The starting design is an antibody Fv modelled against a DUF4222 domain-containing protein from the Klebsiella/Raoultella group, with loops from both its heavy chain (HC) and light chain (LC) resting on the target. All structures and outcomes here are computed predictions, and none has been measured experimentally.

Target: MFKLIQRGQVYADSHGWPVLIHSSDDKTVRYWRQGRINTASMDRFQNDFEPLSREEAHQIRAELEQSEHIKKLRAQRAA

Starting design: VH: QVQLVQSGAEVKKPGASVKVSCKAFGYTRRNLGIHWVRQAPGQGLEWVGWIGPRSGETNYAQKFQGRVTMTRDTSISTAYMELSRLRSDDTAVYYCARAPVGRSALDIWGQGTMVTVSS VL: DIQMTQSPSSVSASVGDRVTIACRASESVDFFLNWYQQRPGKAPQLLIYAISRLHSGVPSRFSGSGSGTDFTLTINSLQPEDFATYYCQQSYSYPFTFGGGTKLEIK

Predicted structure:
């Protein structure tokens, strides 16, 4: 099933970890995984990553945003 | 309904090898990969490794590196774990397990395969 | 490797009691903290994932909480079928690691 790979979409990598699409070009896909930018070749991405449903993606984005918010609060307290 | 069915119990002598199979039934989405976890009698759970769904990519816990080989045959939806140079402390129940898409938690487990290593 | 420390190693409780099990990670595991229930002679079963999300079919008397490195599993109104060993586990990075387990005995 061919879909345009766009910033903000959520996929699962081959391990089942959620990844958030940062950007892509015709050769590579860049994505956030556990707070770091990673790069996969387009061939590896298309073979090993699976798009999440709209509902699953929404839940996972909410979890990631909550985690990032908590990190910001901790950083403010430490400052 | 997704199920993982494993091969039967094995009895081996030290120095031998064992190969455990894990067959998947009822998949409605692409399989993301298979994890292997073992449990020695009366002990806790220990992750052995993972094999990916397509590329043959693997990741093994360091203590098994060089002794474990994970393979798969996608035509029959079956994953394999082979452990060589068996020792008595390899006696354990070996489980295969899978994580749902996007959650990385092990939600589906095989029934386990008892491997006994004794002289 | 991320070490998972679980306490207590065993607990005895009566039907109807509230039981709390603690789990500590040696470094942050973000929201990749899971709990499993293992009944004698059976494979582990997923109970809670992402710290606090109940797996399908898990009774609401089970709950998870915590953040970062410190996590708690709570069982409210303990039932006879809750006799089992409970494991926490991080799925943040390989190797996946489990806590040592907590054996819950019901009296």
């Amino acid at each position: 099933m061919f879909k345009l790979i766009q910033r903000g979409q959520v996929y699962a990598d081959s391990h089942g970890w959620p990844v958030l699409i940062h950007s892509s070009d015709d050769k590579t896909v860049r994505y956030w995984r556990q707070g770091r930018i990673n790069t996969a070749s387009m061939d590896r991405f298309q073979n090993d990553f699976e798009p999440l449903s709209r509902e699953e993606a929404h839940q996972i984005r909410a979890e990631l945003e909550q985690s990032e918010h908590i990190k910001k609060l901790r950083a403010q307290r430490a400052a | 309904q997704v199920q993982l069915v494993q091969s039967g119990a094995e009895v081996k002598k030290p120095g031998a090898s064992v190969k455990v199979s894990c067959k998947a039934f009822g998949y409605t989405r692409r399989n993301l990969g298979i994890h292997w976890v073992r449990q020695a009698p009366g002990q806790g759970l220990e992750w052995v490794g993972w094999i990916g769904p397509r590329s043959g990519e693997t990741n093994y816990a360091q203590k098994f590196q060089g002794r474990v080989t994970m393979t798969r045959d996608t035509s029959i939806s079956t994953a394999y774990m082979e452990l060589s140079r068996l020792r008595s402390d390899d006696t354990a129940v070996y489980y295969c397990a899978r994580a749902p898409v996007g959650r990385s938690a092990l939600d589906i487990w095989g029934q386990g395969t008892m491997v006994t290593v004794s002289s | 490797d991320i070490q998972m420390t679980q306490s207590p190693s065993s607990v005895s409780a009566s039907v109807g009691d509230r039981v709390t099990i603690a789990c500590r990670a040696s470094e942050s595991v973000d929201f990749f903290l899971n709990w499993y229930q293992q009944r004698p002679g059976k494979a582990p079963q997923l109970l809670i994932y992402a710290i606090s999300r109940l797996h399908s079919g898990v009774p609401s008397r089970f709950s998870g909480s915590g953040s970062g490195t410190d996590f708690t599993l709570t069982i409210n109104s303990l039932q006879p079928e809750d006799f089992a060993t409970y494991y926490c586990q991080q799925s943040y990075s390989y190797p996946f690691t489990f806590g040592g387990g907590t054996k819950l005995e019901i009296k």

Numbering runs sequentially along each chain. HC Gly102 and Arg103 form backbone hydrogen bonds with target Gly16, while HC Trp50 and LC Phe32, Tyr94 and Phe96 surround the target stretch from Ser14 to Pro18. HC Arg103 and LC Asp30, Phe31 and Arg53 meet a helical face running from target Gln59 to Ser67. Each step is compared with the parent sequence, the best design up to that point.

Step 1 makes HC G33D+R54Q. HC Gly33 has no stable contact, and HC Arg54 hydrogen-bonds to the backbone of target Asn47. The variant is predicted to perform worse than the parent sequence. It cannot be placed reliably on the target, so contacts do not show which replacement is responsible.

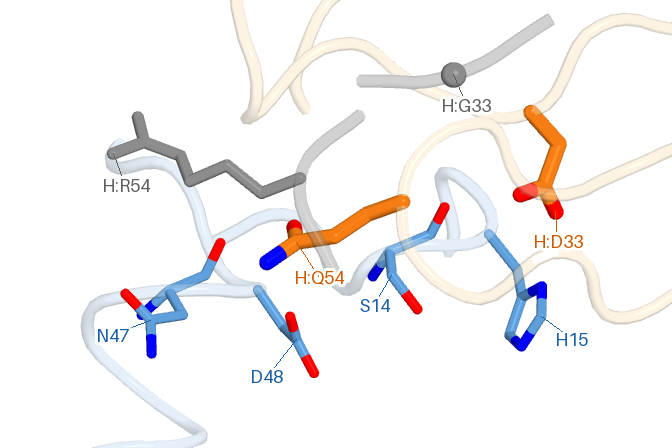
HC G33D+R54Q is shown near target Ser14, His15, Asn47 and Asp48, with old side chains gray, new ones orange and target residues blue. Here and below, any dashes link polar atoms that lie close in one sampled model; a bond that most other predictions lack is treated as absent in the text.

Step 2 makes HC V101K, replacing a valine that lies against target Leu52. With lysine installed, the design is expected to be a superior binder, and it becomes the parent sequence. The lysine keeps that contact. Hydrogen bonds appear from HC Asn31 to target Glu50 and from HC Gly33 to target Ser14, while HC Arg54 loses its bond. Removing a side chain that branches close to the backbone may let the loops settle differently.

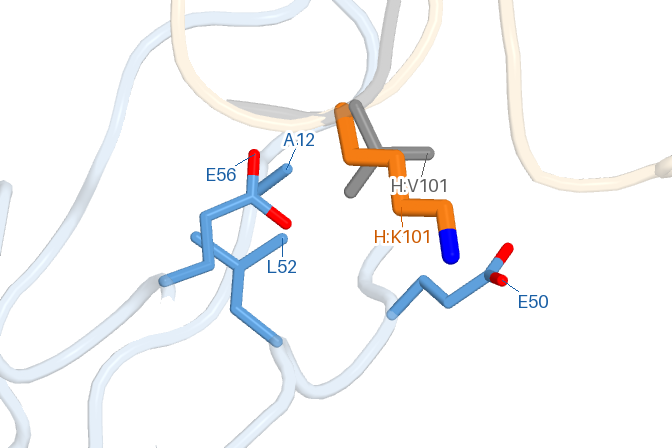
HC V101K is shown near target Ala12, Glu50, Leu52 and Glu56.

Step 3 makes LC R53K+Y92F. LC Arg53 rests on target Gln59, and LC Tyr92 meets target Gln34 through packing and a backbone hydrogen bond. Modelled engagement with the target fades. The phenylalanine preserves the tyrosine's contacts, but the lysine only grazes target Gln59. Losing arginine's broad guanidinium group is a plausible cause, though neither replacement is isolated.

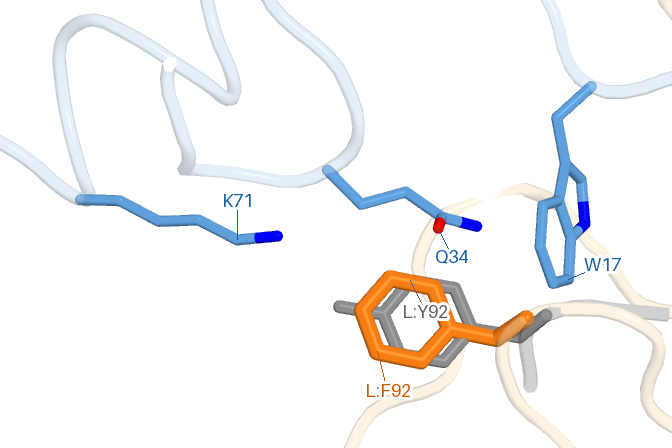
LC Y92F is shown near target Trp17, Gln34 and Lys71.

Step 4 makes HC K101A, shortening the side chain that meets target Leu52. Predicted affinity is similar, and the parent sequence is retained. Alanine only brushes the target, and the backbone bonds from HC Gly33 and Ser104 disappear. Lysine's advantage over valine therefore seems to require neither its charge nor its length.

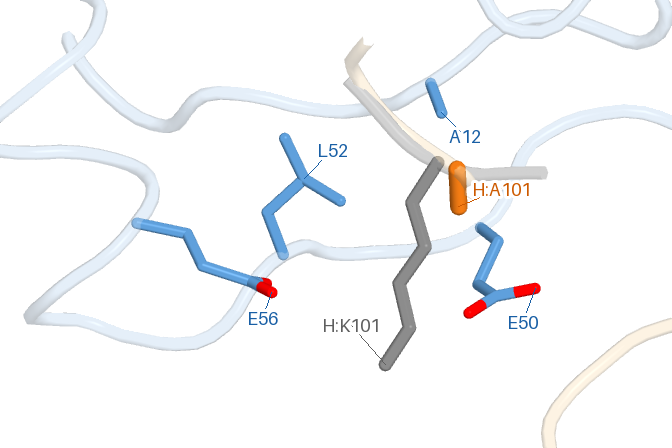
HC K101A is shown near target Ala12, Glu50 and Leu52.

Step 5 makes HC A99P+S104P. HC Ala99 skims target His15 and Gly16, while HC Ser104 both contacts and hydrogen-bonds to target Gly16 and Trp17. The variant is computed to perform on par with the parent sequence, which stays. HC Pro99 remains marginal, and HC Pro104 keeps the packing without the bonds. These may be dispensable, or offset by a new bond from HC Lys101 to the backbone of target Pro51.

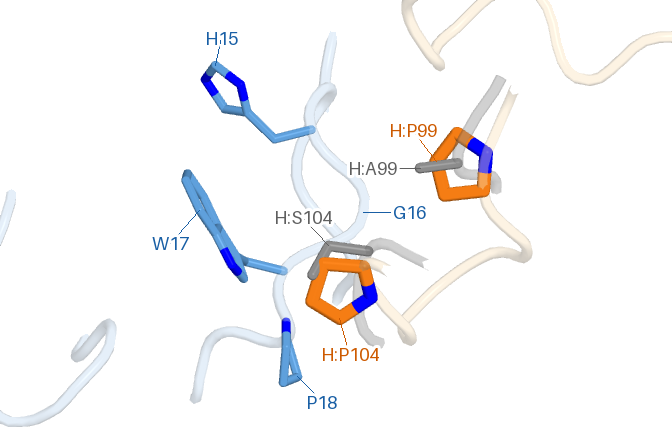
HC A99P+S104P is shown near target His15, Gly16, Trp17 and Pro18.

Step 6 makes HC K101L+G102H. The lysine sits against target Leu52, and the glycine pairs backbone to backbone with target Gly16. With both replacements, the design is expected to be a far inferior binder. No dependable pose emerges. The close approach of the backbones may leave no room for histidine, although leucine could also contribute.

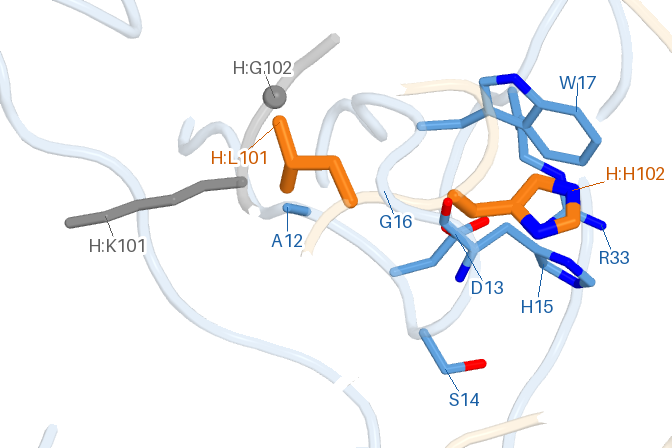
HC K101L+G102H is laid onto the earlier design's pose, near target Ala12 through Trp17.

Step 7 makes LC R53N+Y94Q. LC Arg53 contacts target Gln59, while LC Tyr94 lies against target His15 and Trp17 and hydrogen-bonds to the histidine. Predicted engagement fades sharply, and the binder's placement becomes uncertain. The smaller amides probably cannot replace the arginine's reach or the tyrosine's aromatic surface, but their effects are not separated.

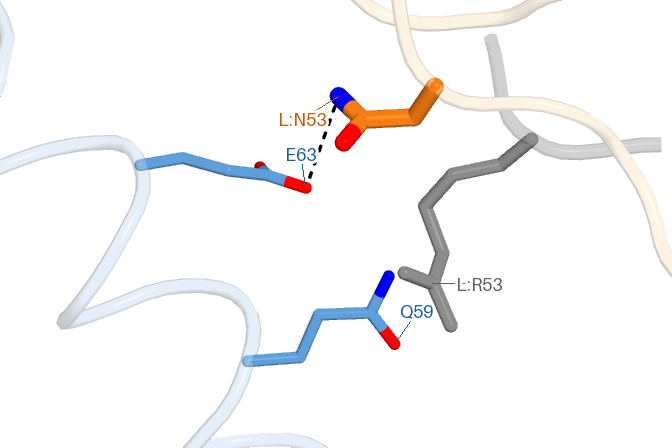
LC R53N is shown near target Gln59 and Glu63.

Step 8 makes HC G33H+G102I. These glycines form backbone hydrogen bonds with target Ser14 and Gly16, respectively. Computed affinity is much lower than that of the parent sequence, with no reliable pose. Added bulk at either site could hold the backbones apart or distort a loop that relies on glycine's flexibility.

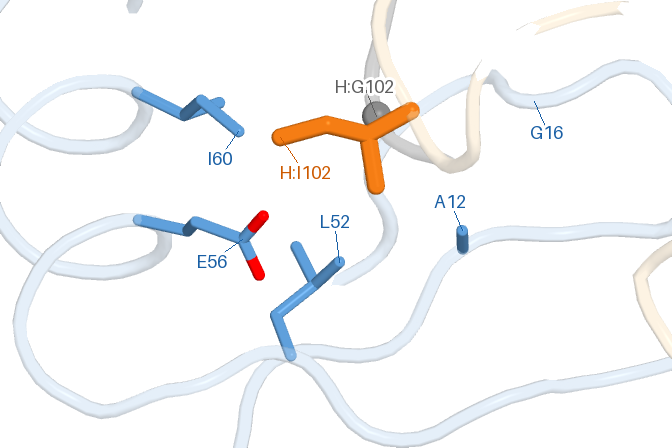
HC G102I is shown near target Ala12, Gly16, Leu52 and Ile60.

Step 9 makes HC G102V + LC Y94L. The glycine bonds to target Gly16, and the tyrosine covers target His15 and Trp17. The variant is predicted to perform far worse than the parent sequence, and its contacts cannot be assigned with confidence. Valine may crowd the backbone pairing, while leucine lacks both the ring and the hydroxyl of tyrosine.

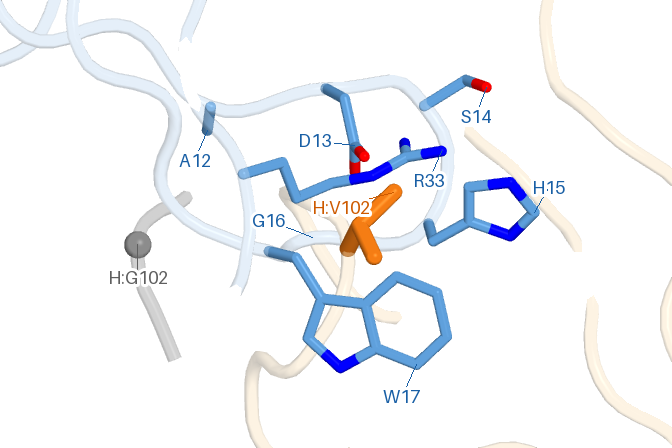
HC G102V is laid onto the earlier design's pose, near target Ala12 through Trp17.

Step 10 makes HC L32P+K101F. HC Leu32 lightly touches target Asp13, Ser14 and Gly16, and HC Lys101 rests on target Leu52. The result is expected to be an inferior binder. Proline makes no lasting contact, and phenylalanine lies against target Ala12 and Glu50. HC Arg30 gains a salt bridge to target Glu50, but HC Asn31 and Gly33 lose their hydrogen bonds, suggesting that one or both replacements disturb the first HC loop.

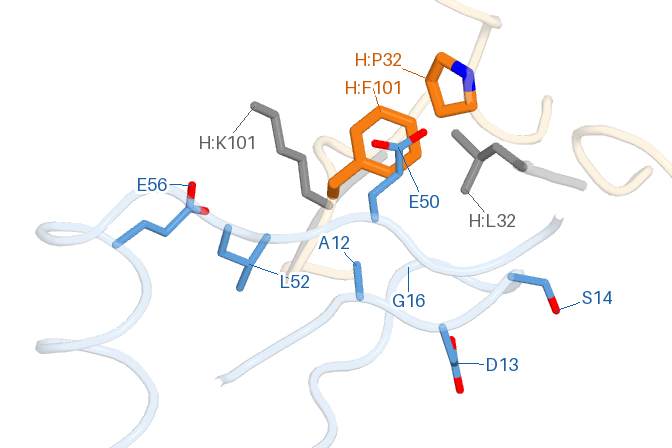
HC L32P+K101F is shown near target Ala12, Ser14, Glu50 and Leu52.

Step 11 makes HC R103Y+S104V. Both original residues bond to the backbone of target Gly16. The arginine also contacts target Ile60 and forms a salt bridge with target Glu63, and the serine bonds to target Trp17. Modelled engagement intensifies, and this variant becomes the parent sequence. HC Tyr103 lies across target Gln59, Ile60 and Glu63, hydrogen-bonding to the glutamine's backbone and to the glutamate. HC Val104 sits against target Gly16 and Trp17. A ring with a polar tip plausibly suits this partly nonpolar helical face, although valine may share the credit.

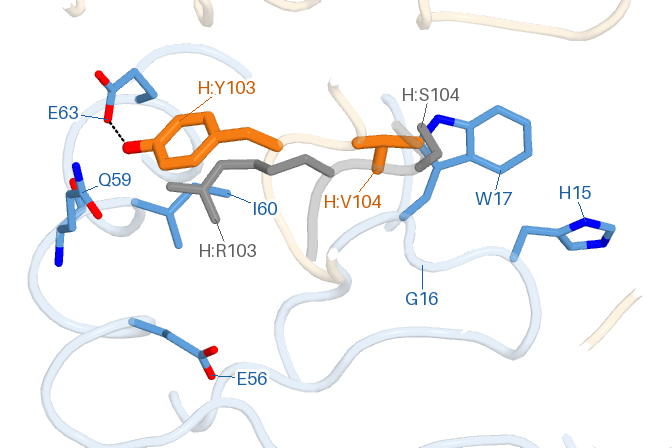
HC R103Y+S104V is shown near target Gly16, Trp17, Gln59, Ile60 and Glu63.

Step 12 makes HC W50K, replacing an indole that leans on target His15. Predicted affinity is far lower than that of the parent sequence, and no trustworthy pose is found. A flexible, charged chain probably cannot give the histidine the flat surface that tryptophan provides.

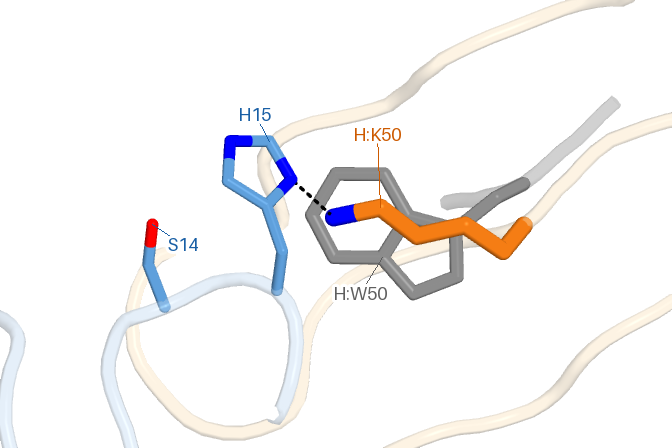
HC W50K is shown near target Ser14 and His15.

Step 13 makes LC F31Q. The phenylalanine spans target Ile60, Glu63, Leu64 and Ser67. The variant is computed to perform far worse than the parent sequence and has no well-defined placement. Polar glutamine is likely a poor cover for the isoleucine and leucine on this helix.

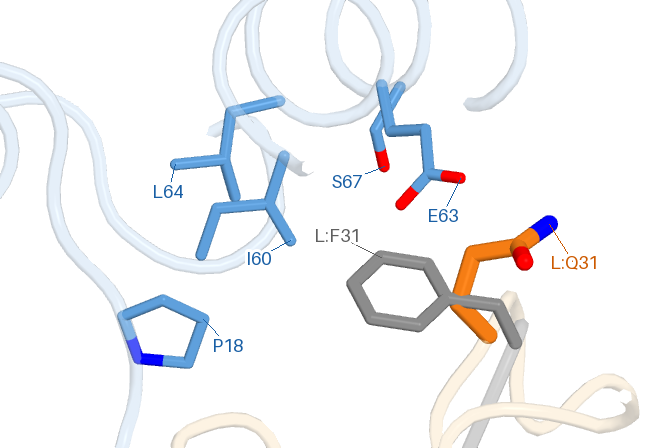
LC F31Q is shown near target Ile60, Glu63, Leu64 and Ser67.

Step 14 makes HC P53Y + LC F31H. The proline just reaches target Ser14, and the phenylalanine covers the same helical patch. With these installed, the design is expected to be a much poorer binder. Its pose is unresolved. Histidine may be too polar despite its ring, and the bulky tyrosine may carry a cost of its own.

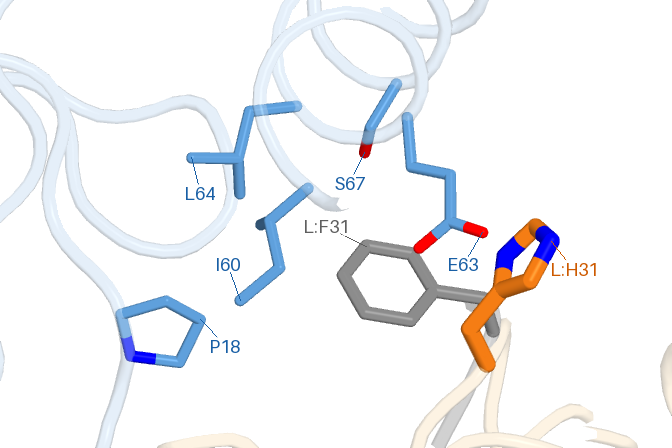
LC F31H is shown near target Ile60, Glu63, Leu64 and Ser67.

Step 15 makes HC L32P+R54N. HC Leu32 now has no stable contact, and HC Arg54 again bonds to the backbone of target Asn47. Predicted engagement fades. Asparagine bonds to target Asp48 instead, and proline gains no contact. Packing is also lost between HC Tyr103 and target Glu63 and between LC Phe31 and target Ile60, so either replacement may shift how the Fv sits.

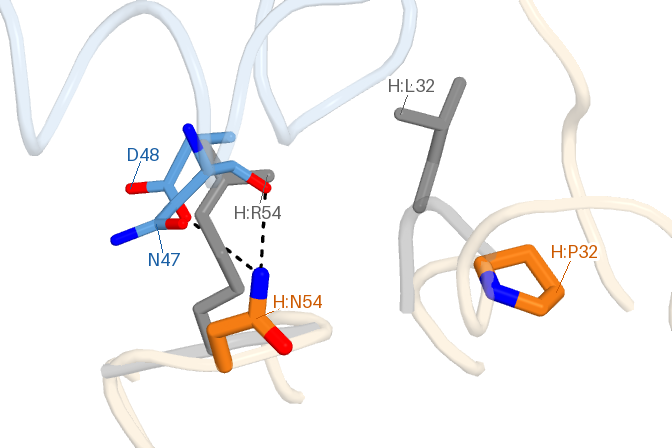
HC L32P+R54N is shown near target Asn47 and Asp48, with the old binder laid onto the new pose.

Step 16 makes HC R54K+P100D. The arginine bonds to the backbone of target Asn47, and the proline has no persistent contact. Computed affinity is higher, and the variant becomes the parent sequence. Lysine keeps the bond, while aspartate only grazes target Gly16. HC Leu32 and Pro53 settle against target Gly16 and Ser14, respectively, although LC Tyr92 leaves target Gln34. The benefit may come indirectly from loop adjustment and cannot be assigned to either replacement.

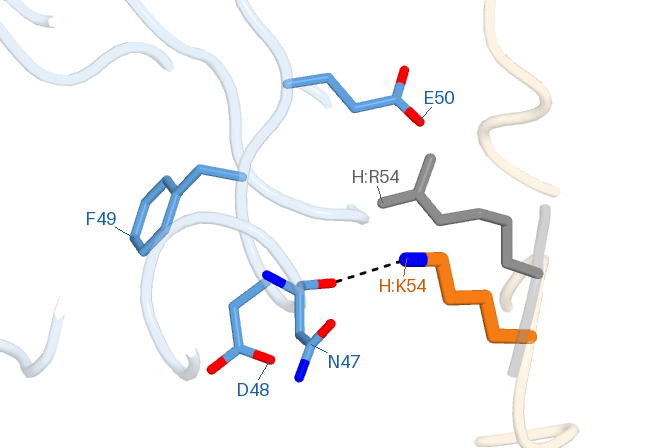
HC R54K is shown near target Asn47, Asp48, Phe49 and Glu50.

Step 17 makes HC E57Q+K101W. HC Glu57 brushes target Ser14 and His15, and HC Lys101 contacts target Ala12 and Leu52. The variant is predicted to perform far worse than the parent sequence. Glutamine remains peripheral, tryptophan adds contact with target Glu50, and HC Lys54 gains a salt bridge to that residue. These contacts do not explain the decline.

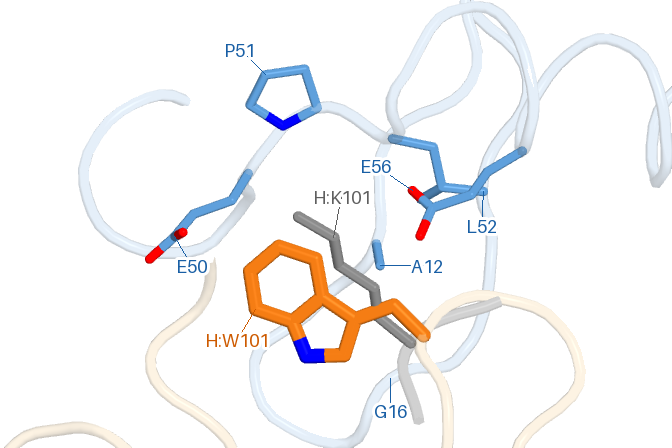
HC K101W is shown near target Ala12, Glu50 and Leu52.

The best design overall is that of step 16, which carries HC R54K+P100D+V101K+R103Y+S104V and ranks far above the starting design in the predictions.

Final design: VH: QVQLVQSGAEVKKPGASVKVSCKAFGYTRRNLGIHWVRQAPGQGLEWVGWIGPKSGETNYAQKFQGRVTMTRDTSISTAYMELSRLRSDDTAVYYCARADKGYVALDIWGQGTMVTVSS VL: DIQMTQSPSSVSASVGDRVTIACRASESVDFFLNWYQQRPGKAPQLLIYAISRLHSGVPSRFSGSGSGTDFTLTINSLQPEDFATYYCQQSYSYPFTFGGGTKLEIK

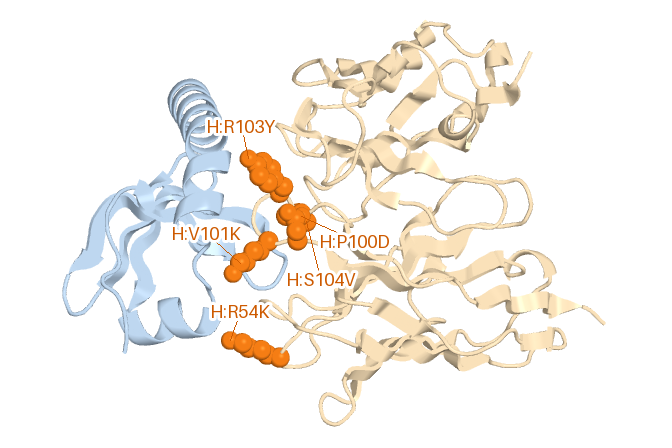
The final complex is shown with the target pale blue, the binder pale orange and side chains that differ from the start as orange spheres.

The predictions favor a binder that covers two areas of this target. Around target His15, Gly16 and Trp17, they favor aromatic side chains at HC 50 and LC 94, with glycine at HC 102 for backbone pairing. LC Phe32 and Phe96 also pack here but are never varied. On the target helix, they favor a nonpolar ring at LC 31, tyrosine at HC 103 together with valine at HC 104, and probably arginine at LC 53. Nearby, a long basic side chain at HC 54 reaches the backbone of target Asn47, and lysine or alanine serves at HC 101.

The clearest replacements to avoid are lysine at HC 50 and glutamine at LC 31, each tested alone. On evidence from paired replacements only, the predictions also disfavor side chains added at HC Gly33 or Gly102, proline at HC 32, large hydrophobic residues at HC 101 and loss of the ring at LC 94.